User: Here is the target, a bacterial BrnT family toxin: MRLRHLDWDEVNIAHIARHNVTPDEVDEAFEEKHLIFKSRDGRYMLLGRSAAGRYLMVAFAVKVGVARVITARDMNNAEKKRYQ

And here is the starting nanobody: QVQLVESGGGLVQAGGSLRLSCAASRRTFSYNIMAWFRQAPGKEREFVAKIRRYTGRTTYGDSVKGRFTISRDKGKNTVYLQMDSLKPEDTAVYYCAAGSGVRTAETAEYYRYWGQGTQVTVSS

In silico complex, binder last:
Amino acid sequence: MRLRHLDWDEVNIAHIARHNVTPDEVDEAFEEKHLIFKSRDGRYMLLGRSAAGRYLMVAFAVKVGVARVITARDMNNAEKKRYQ
Amino acid sequence: QVQLVESGGGLVQAGGSLRLSCAASRRTFSYNIMAWFRQAPGKEREFVAKIRRYTGRTTYGDSVKGRFTISRDKGKNTVYLQMDSLKPEDTAVYYCAAGSGVRTAETAEYYRYWGQGTQVTVSS
């Protein structure tokens, strides 16, 4: 998958802020080593780490090389095992 | 529609310093990275430095590391490039850019908005 940009606006920035996640941390998770899975609803899940080492799950949709972030939060234990 | 305006370019002797500024026309919600690129005549644009909006984390090109410092103001609408220990090889048009980083954003292709550029000339 070749992504070019993340689609950020007030809505999704505010949404991930509820999990204490910044757009920078999500950008870093995409930029660094990560795993991407296609979910059964046609969306994607990224398991990755911020530059500071935080384990993040990011749910997103893709349109023409642009990822629209739906949510981002800390990984649960199952996700960490899958990532490692 | 973000407008980026660079200033602070000019002529300086080798070993000297300059400070470039880049002002964004408004707060950008869609772009988390501001960066400097430069282009010398006959060369492709070269990554200089980037700064992340929310964390403030910085990254530098190898040729400027230790000599250049990127920073931002408290409002995060303006970024600066402090250029110390300037060399004739630093002579170029310096461009401010803004984008979001899905990949290592050291490639011009991943920046959507660009300023018009400001000339820096370093004399020997």

Where do they meet?

Advisor: Numbering runs sequentially along each chain, without an antibody scheme. The nanobody's CDR2 faces an acidic helix bearing target Asp24, Asp27, Glu28 and Glu31. CDR3 lies along target Arg2 to Leu6, and CDR1's Phe29 rests against target Asp9, Glu10 and Ile13. All structures and changes in binding here are computed predictions, with no measurement to confirm them.

User: Every mutation is in the nanobody, made on the best design so far. What about serine 30 to glycine with glycine 56 to proline?

Advisor: This design ranks level with the start. Both positions were peripheral, brushing target Trp8 and Asp24 respectively. Binder Arg53 gains a backbone hydrogen bond to Asp24, while losses include binder Lys50's salt bridge to Glu31, so the changes may cancel.

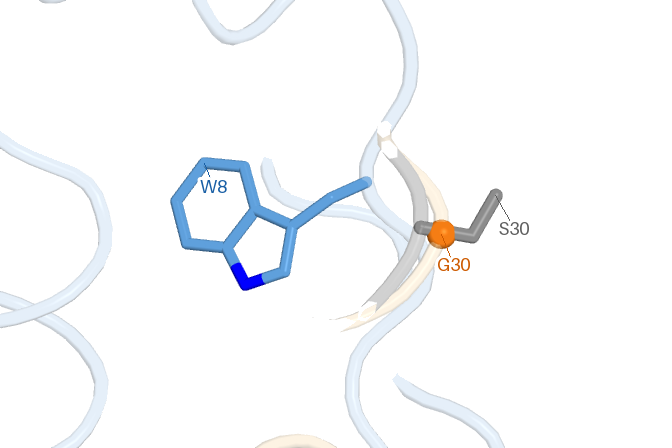
Serine 30 to glycine near target Trp8, with old side chains gray, new ones orange and target residues blue. These views use one predicted model apiece and draw its polar contacts as dashes; the discussion ignores those that don't recur across predictions.

User: Serine 100 to alanine?

Advisor: The ranking holds steady. Serine hydrogen-bonded to target Leu6's backbone. Alanine bonds through its own backbone instead and nestles against Leu6, apparently making the hydroxyl dispensable.

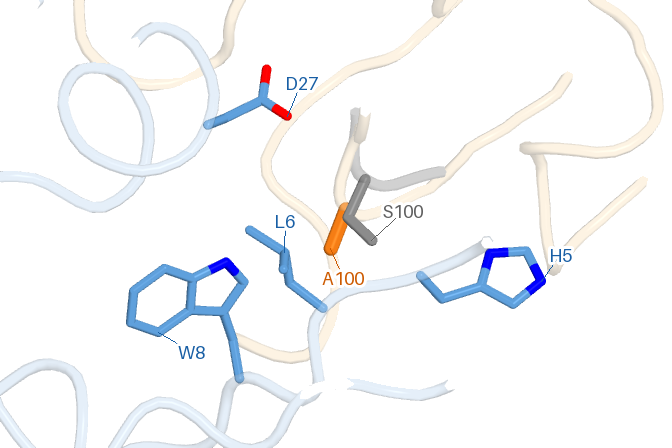
Serine 100 to alanine, with target His5, Leu6, Trp8 and Asp27.

User: Glycine 101 to lysine?

Advisor: It scores below the start. Glycine only grazed target Asp27, and with lysine the complex cannot be modelled reliably, leaving no contacts to explain the drop.

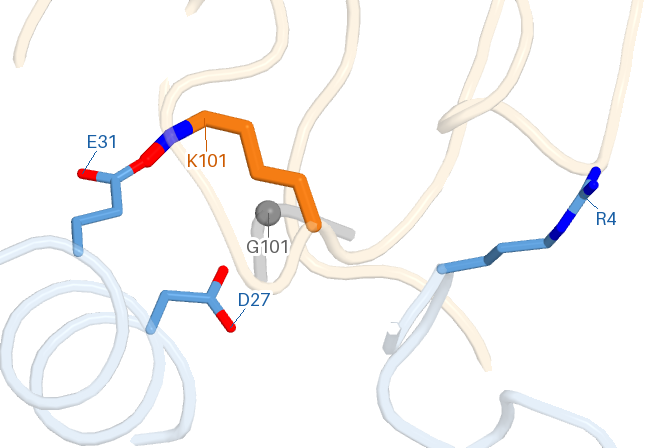
Glycine 101 to lysine, with target Arg4, Asp27 and Glu31.

User: Glycine 101 to arginine?

Advisor: That also ranks worse, again with the nanobody's placement uncertain. A positive charge near target Asp27 is apparently not enough in this design.

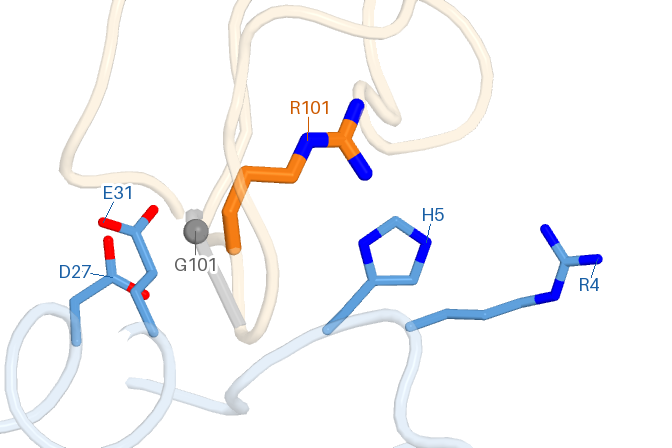
Glycine 101 to arginine, with target Arg4, His5, Asp27 and Glu31.

User: Threonine 104 to glycine?

Advisor: It scores about the same. Threonine's faint contact with target Glu31 disappears, while binder Asn32 picks up Pro23 and Asp24. The threonine seems to contribute little.

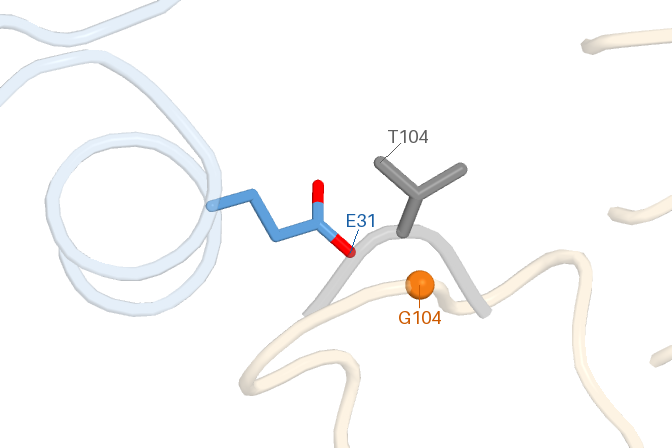
Threonine 104 to glycine near target Glu31.

User: Alanine 105 to threonine?

Advisor: The ranking does not move. Either side chain merely skims target Glu31, so the added hydroxyl finds no steady partner there.

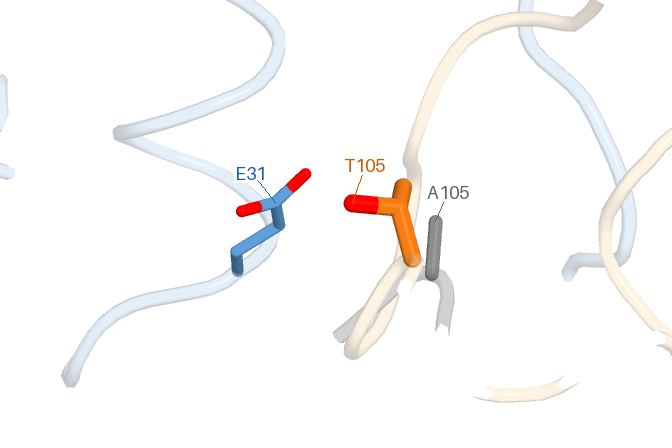
Alanine 105 to threonine near target Glu31.

User: Lysine 50 to arginine?

Advisor: This one ties with the start. Both residues form a salt bridge with target Glu31, suggesting either positive side chain serves.

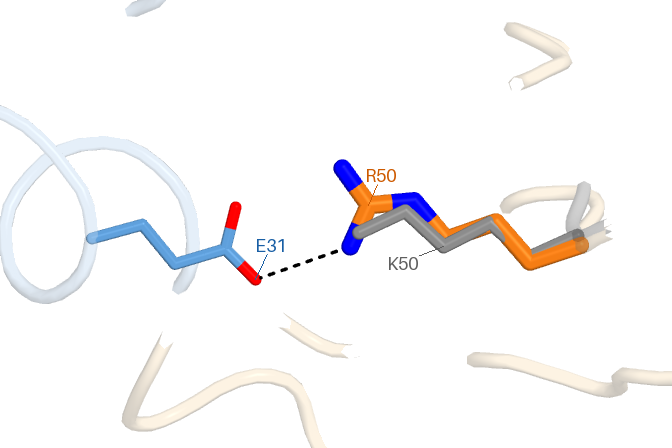
Lysine 50 to arginine near target Glu31.

User: Arginine 57 to histidine?

Advisor: It ranks no better and no worse. Histidine gives up arginine's salt bridge to target Glu28 and its contact with Ala51. Those may matter little here, or binder Asn32's new contacts with Pro23 and Asp24 may compensate.

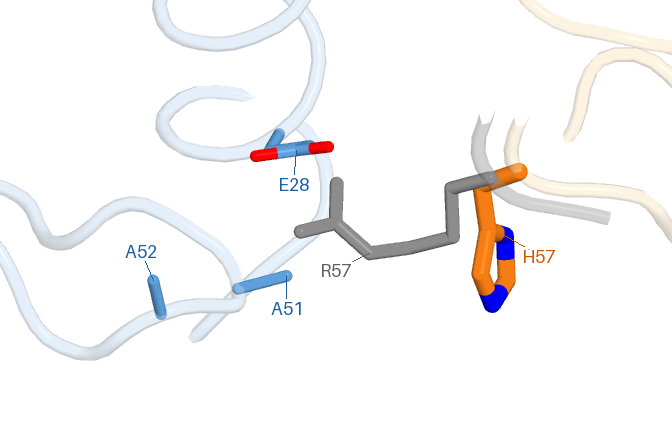
Arginine 57 to histidine, with target Glu28, Ala51 and Ala52.

User: Glycine 56 to leucine with alanine 105 to tyrosine?

Advisor: The pair scores below the start. The small originals sat just within reach of target Asp24 and Glu31, and the new design has no dependable placement. Added bulk could be responsible, at either position.

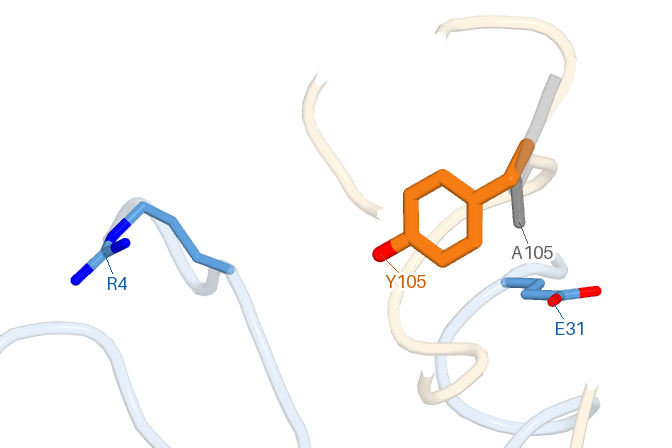
Alanine 105 to tyrosine, with target Arg4 and Glu31.

User: Glycine 101 to histidine?

Advisor: Histidine ranks worse. It brushes target Arg4 and Leu6 as well as Asp27, but engages none firmly, perhaps adding bulk for no return.

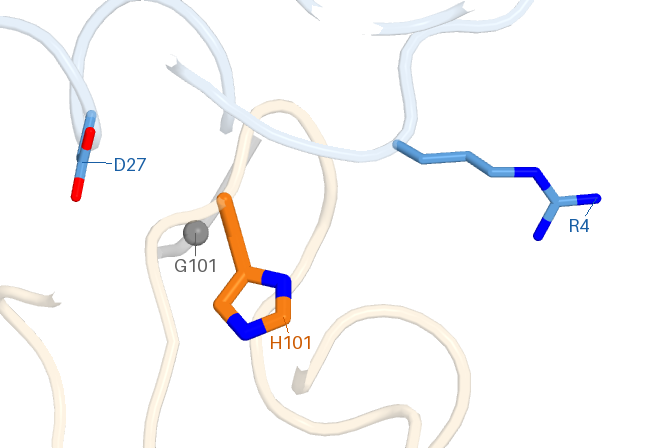
Glycine 101 to histidine, with target Arg4 and Asp27.

User: Arginine 52 to tyrosine?

Advisor: This scores above the start and becomes the best design so far. Arginine formed salt bridges with target Asp27, Glu28 and Glu31. Tyrosine keeps the packing against Asp24 and Glu28 and hydrogen-bonds to Glu31. Binder Asn32 gains Pro23 and Asp24, though that also happened in designs that tied. A ring with a hydroxyl may fit this helix better than a flexible charge, which is costly to strip of water.

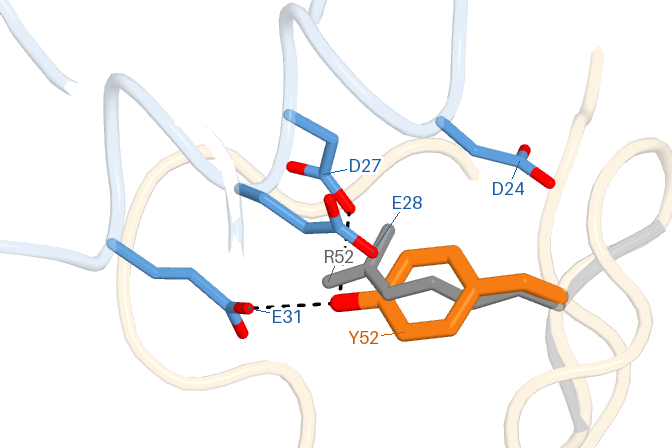
Arginine 52 to tyrosine, with target Asp24, Asp27, Glu28 and Glu31.

User: From there, tyrosine 52 to lysine with valine 102 to phenylalanine?

Advisor: That design ranks far worse. Lysine forms salt bridges with target Glu28 and Glu31 but loses the ring's packing against Glu28. Phenylalanine keeps valine's contacts with Leu3, Leu6 and Phe30 but drops Arg4 and His5. Either mutation could be responsible, and Tyr52 and Val102 stay.

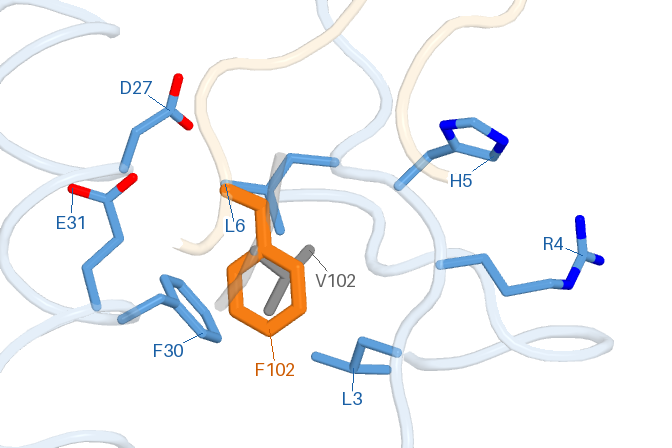
Valine 102 to phenylalanine, with target Leu3 to Leu6, Asp27, Phe30 and Glu31.

User: Arginine 103 to tyrosine?

Advisor: It ranks better, so Tyr103 joins Tyr52 in the best design so far. Arginine hardly reached target Glu31 and, in the starting design, sat near the like-charged Arg2. Tyrosine lies against Leu3 and hydrogen-bonds to the backbone of Met1 and Leu3. A neutral ring plausibly suits this positive, partly hydrophobic end of the target.

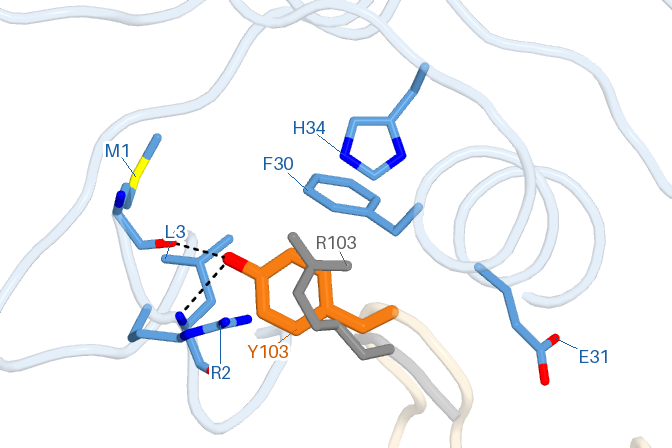
Arginine 103 to tyrosine, with target Met1, Arg2, Leu3, Phe30, Glu31 and His34.

User: Glycine 56 to asparagine with arginine 57 to tyrosine?

Advisor: Together they score far below the best design so far, and the binding arrangement becomes uncertain. Arg57 had touched target Ala51 and formed salt bridges with Glu28 and Glu31. Histidine there was tolerated earlier, so lost charge alone is a doubtful explanation, and the two mutations cannot be separated.

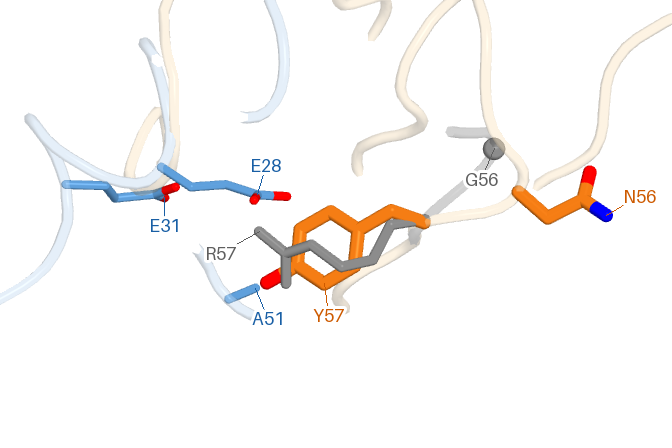
Arginine 57 to tyrosine and glycine 56 to asparagine, laid onto the earlier design's pose, with target Glu28, Glu31 and Ala51.

User: Tyrosine 110 to leucine?

Advisor: Leucine ranks worse. It still meets target Arg4, but binder Val102 loses contact with Phe30. The flat ring may stack better against arginine or help support CDR3.

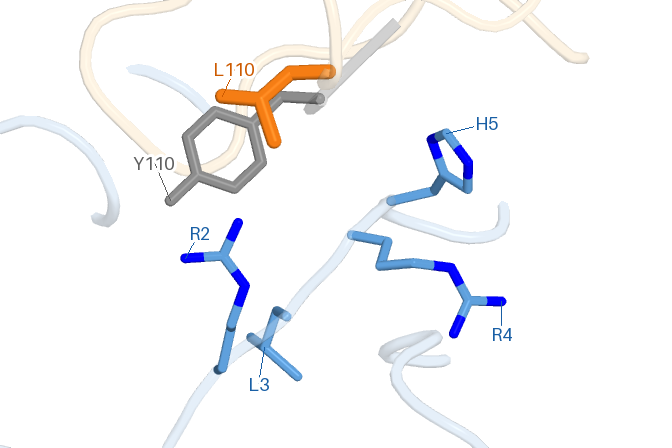
Tyrosine 110 to leucine, with target Arg2, Leu3, Arg4 and His5.

User: Tyrosine 52 to asparagine with serine 100 to threonine?

Advisor: This scores far below the best design so far, and the nanobody sits differently on the target. Asn52 keeps none of tyrosine's contacts with the acidic helix. Thr100 lacks serine's hydrogen bond to target Leu6 and only grazes Ile13. Both footholds are gone, but neither mutation can be singled out.

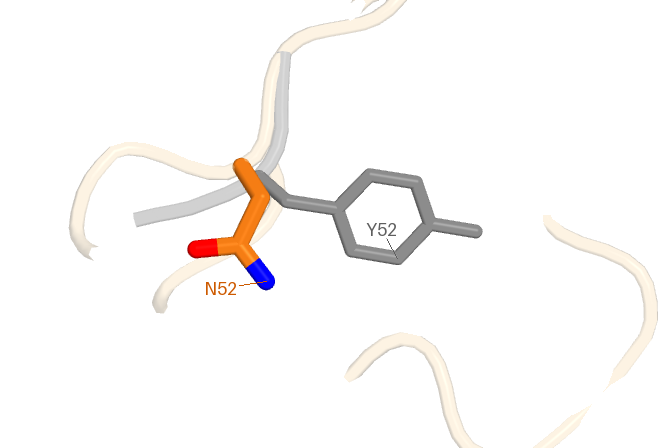
Tyrosine 52 to asparagine, with the old binder laid onto the new pose and no target residue close enough to draw.

User: Tyrosine 111 to serine?

Advisor: The design ranks worse, although neither residue keeps contact with the target. Elsewhere, binder Asn32 loses Pro23, Arg57 its salt bridge to Glu31, and Tyr110 its packing against Arg4. The effect looks indirect, perhaps through the shape of CDR3.

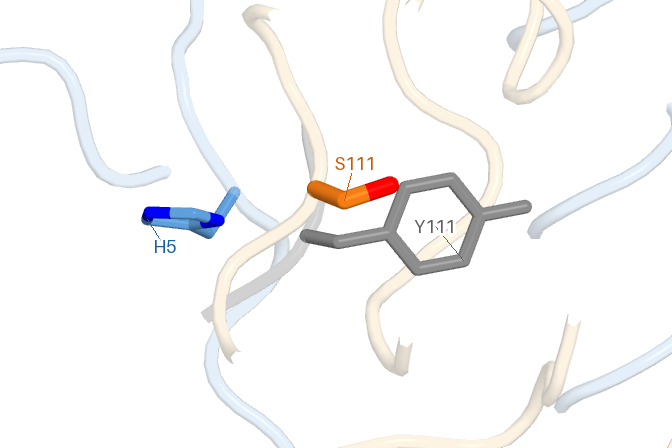
Tyrosine 111 to serine near target His5.

User: Glycine 101 to arginine with tyrosine 111 to threonine?

Advisor: The combination scores above the best design so far and replaces it. Arg101 keeps glycine's backbone hydrogen bond to target Asp27, stretches along Leu3, His5 and Leu6, and hydrogen-bonds to Leu3's backbone. Thr111 stays clear of the target. Binder Tyr52 gains packing and a hydrogen bond with Asp27, and Tyr103 settles against Glu31. Among the losses are binder Val102's contact with Leu3 and Arg57's salt bridge to Glu31.

Arginine at 101 ranked worse in the starting design, so its value may depend on Tyr52, Tyr103 or Thr111. Neither new mutation can take the credit alone.

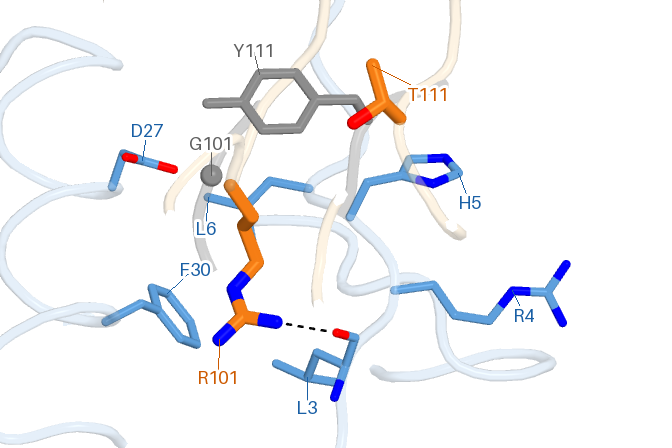
Glycine 101 to arginine and tyrosine 111 to threonine, with target Leu3 to Leu6, Asp27 and Phe30.

User: Which design is best overall?

Advisor: That last one, carrying Tyr52, Arg101, Tyr103 and Thr111. It ranks far better than the start, and its interface is predicted with confidence.

Its sequence is: QVQLVESGGGLVQAGGSLRLSCAASRRTFSYNIMAWFRQAPGKEREFVAKIYRYTGRTTYGDSVKGRFTISRDKGKNTVYLQMDSLKPEDTAVYYCAAGSRVYTAETAEYTRYWGQGTQVTVSS

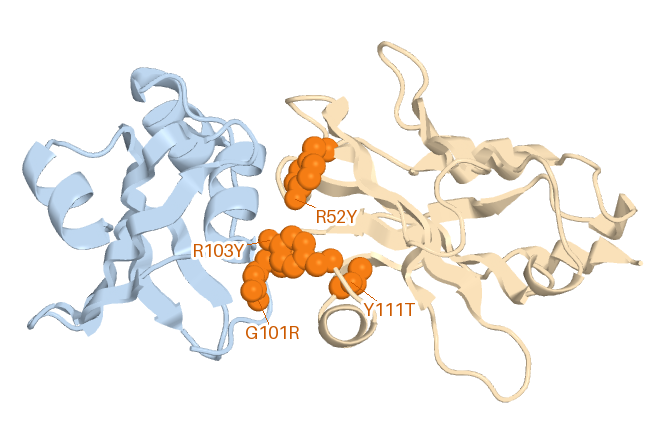
The whole final complex, with the target pale blue, the nanobody pale orange and side chains that differ from the start as orange spheres.

User: What does this target want from a binder?

Advisor: The predictions favor covering both the acidic helix and the stretch from target Arg2 to Leu6. On the helix, they favor tyrosine at binder position 52, combining ring packing with hydrogen bonds to Asp27 and Glu31. Around it, binder Asn32, Tyr54 and Thr55 hold Asp24, lysine or arginine at 50 pairs with Glu31, and Arg57 offers a seemingly optional salt bridge to Glu28. Binder Phe29 covers the patch at Ile13.

In CDR3, they favor serine or alanine at 100 against target Leu6, tyrosine over arginine at 103, and tyrosine over leucine at 110 beside Arg2 and Arg4. Arginine at 101 is favored only in the company of Tyr52, Tyr103 and Thr111.

They argue against adding positive charge simply because the helix is acidic, against enlarging position 101 in the starting design, and against assuming that a residue out of contact, like Tyr111, is free to change. Replacing Tyr52, enlarging Val102 and putting leucine or asparagine at 56 also deserve caution, although each ranked worse only alongside another mutation.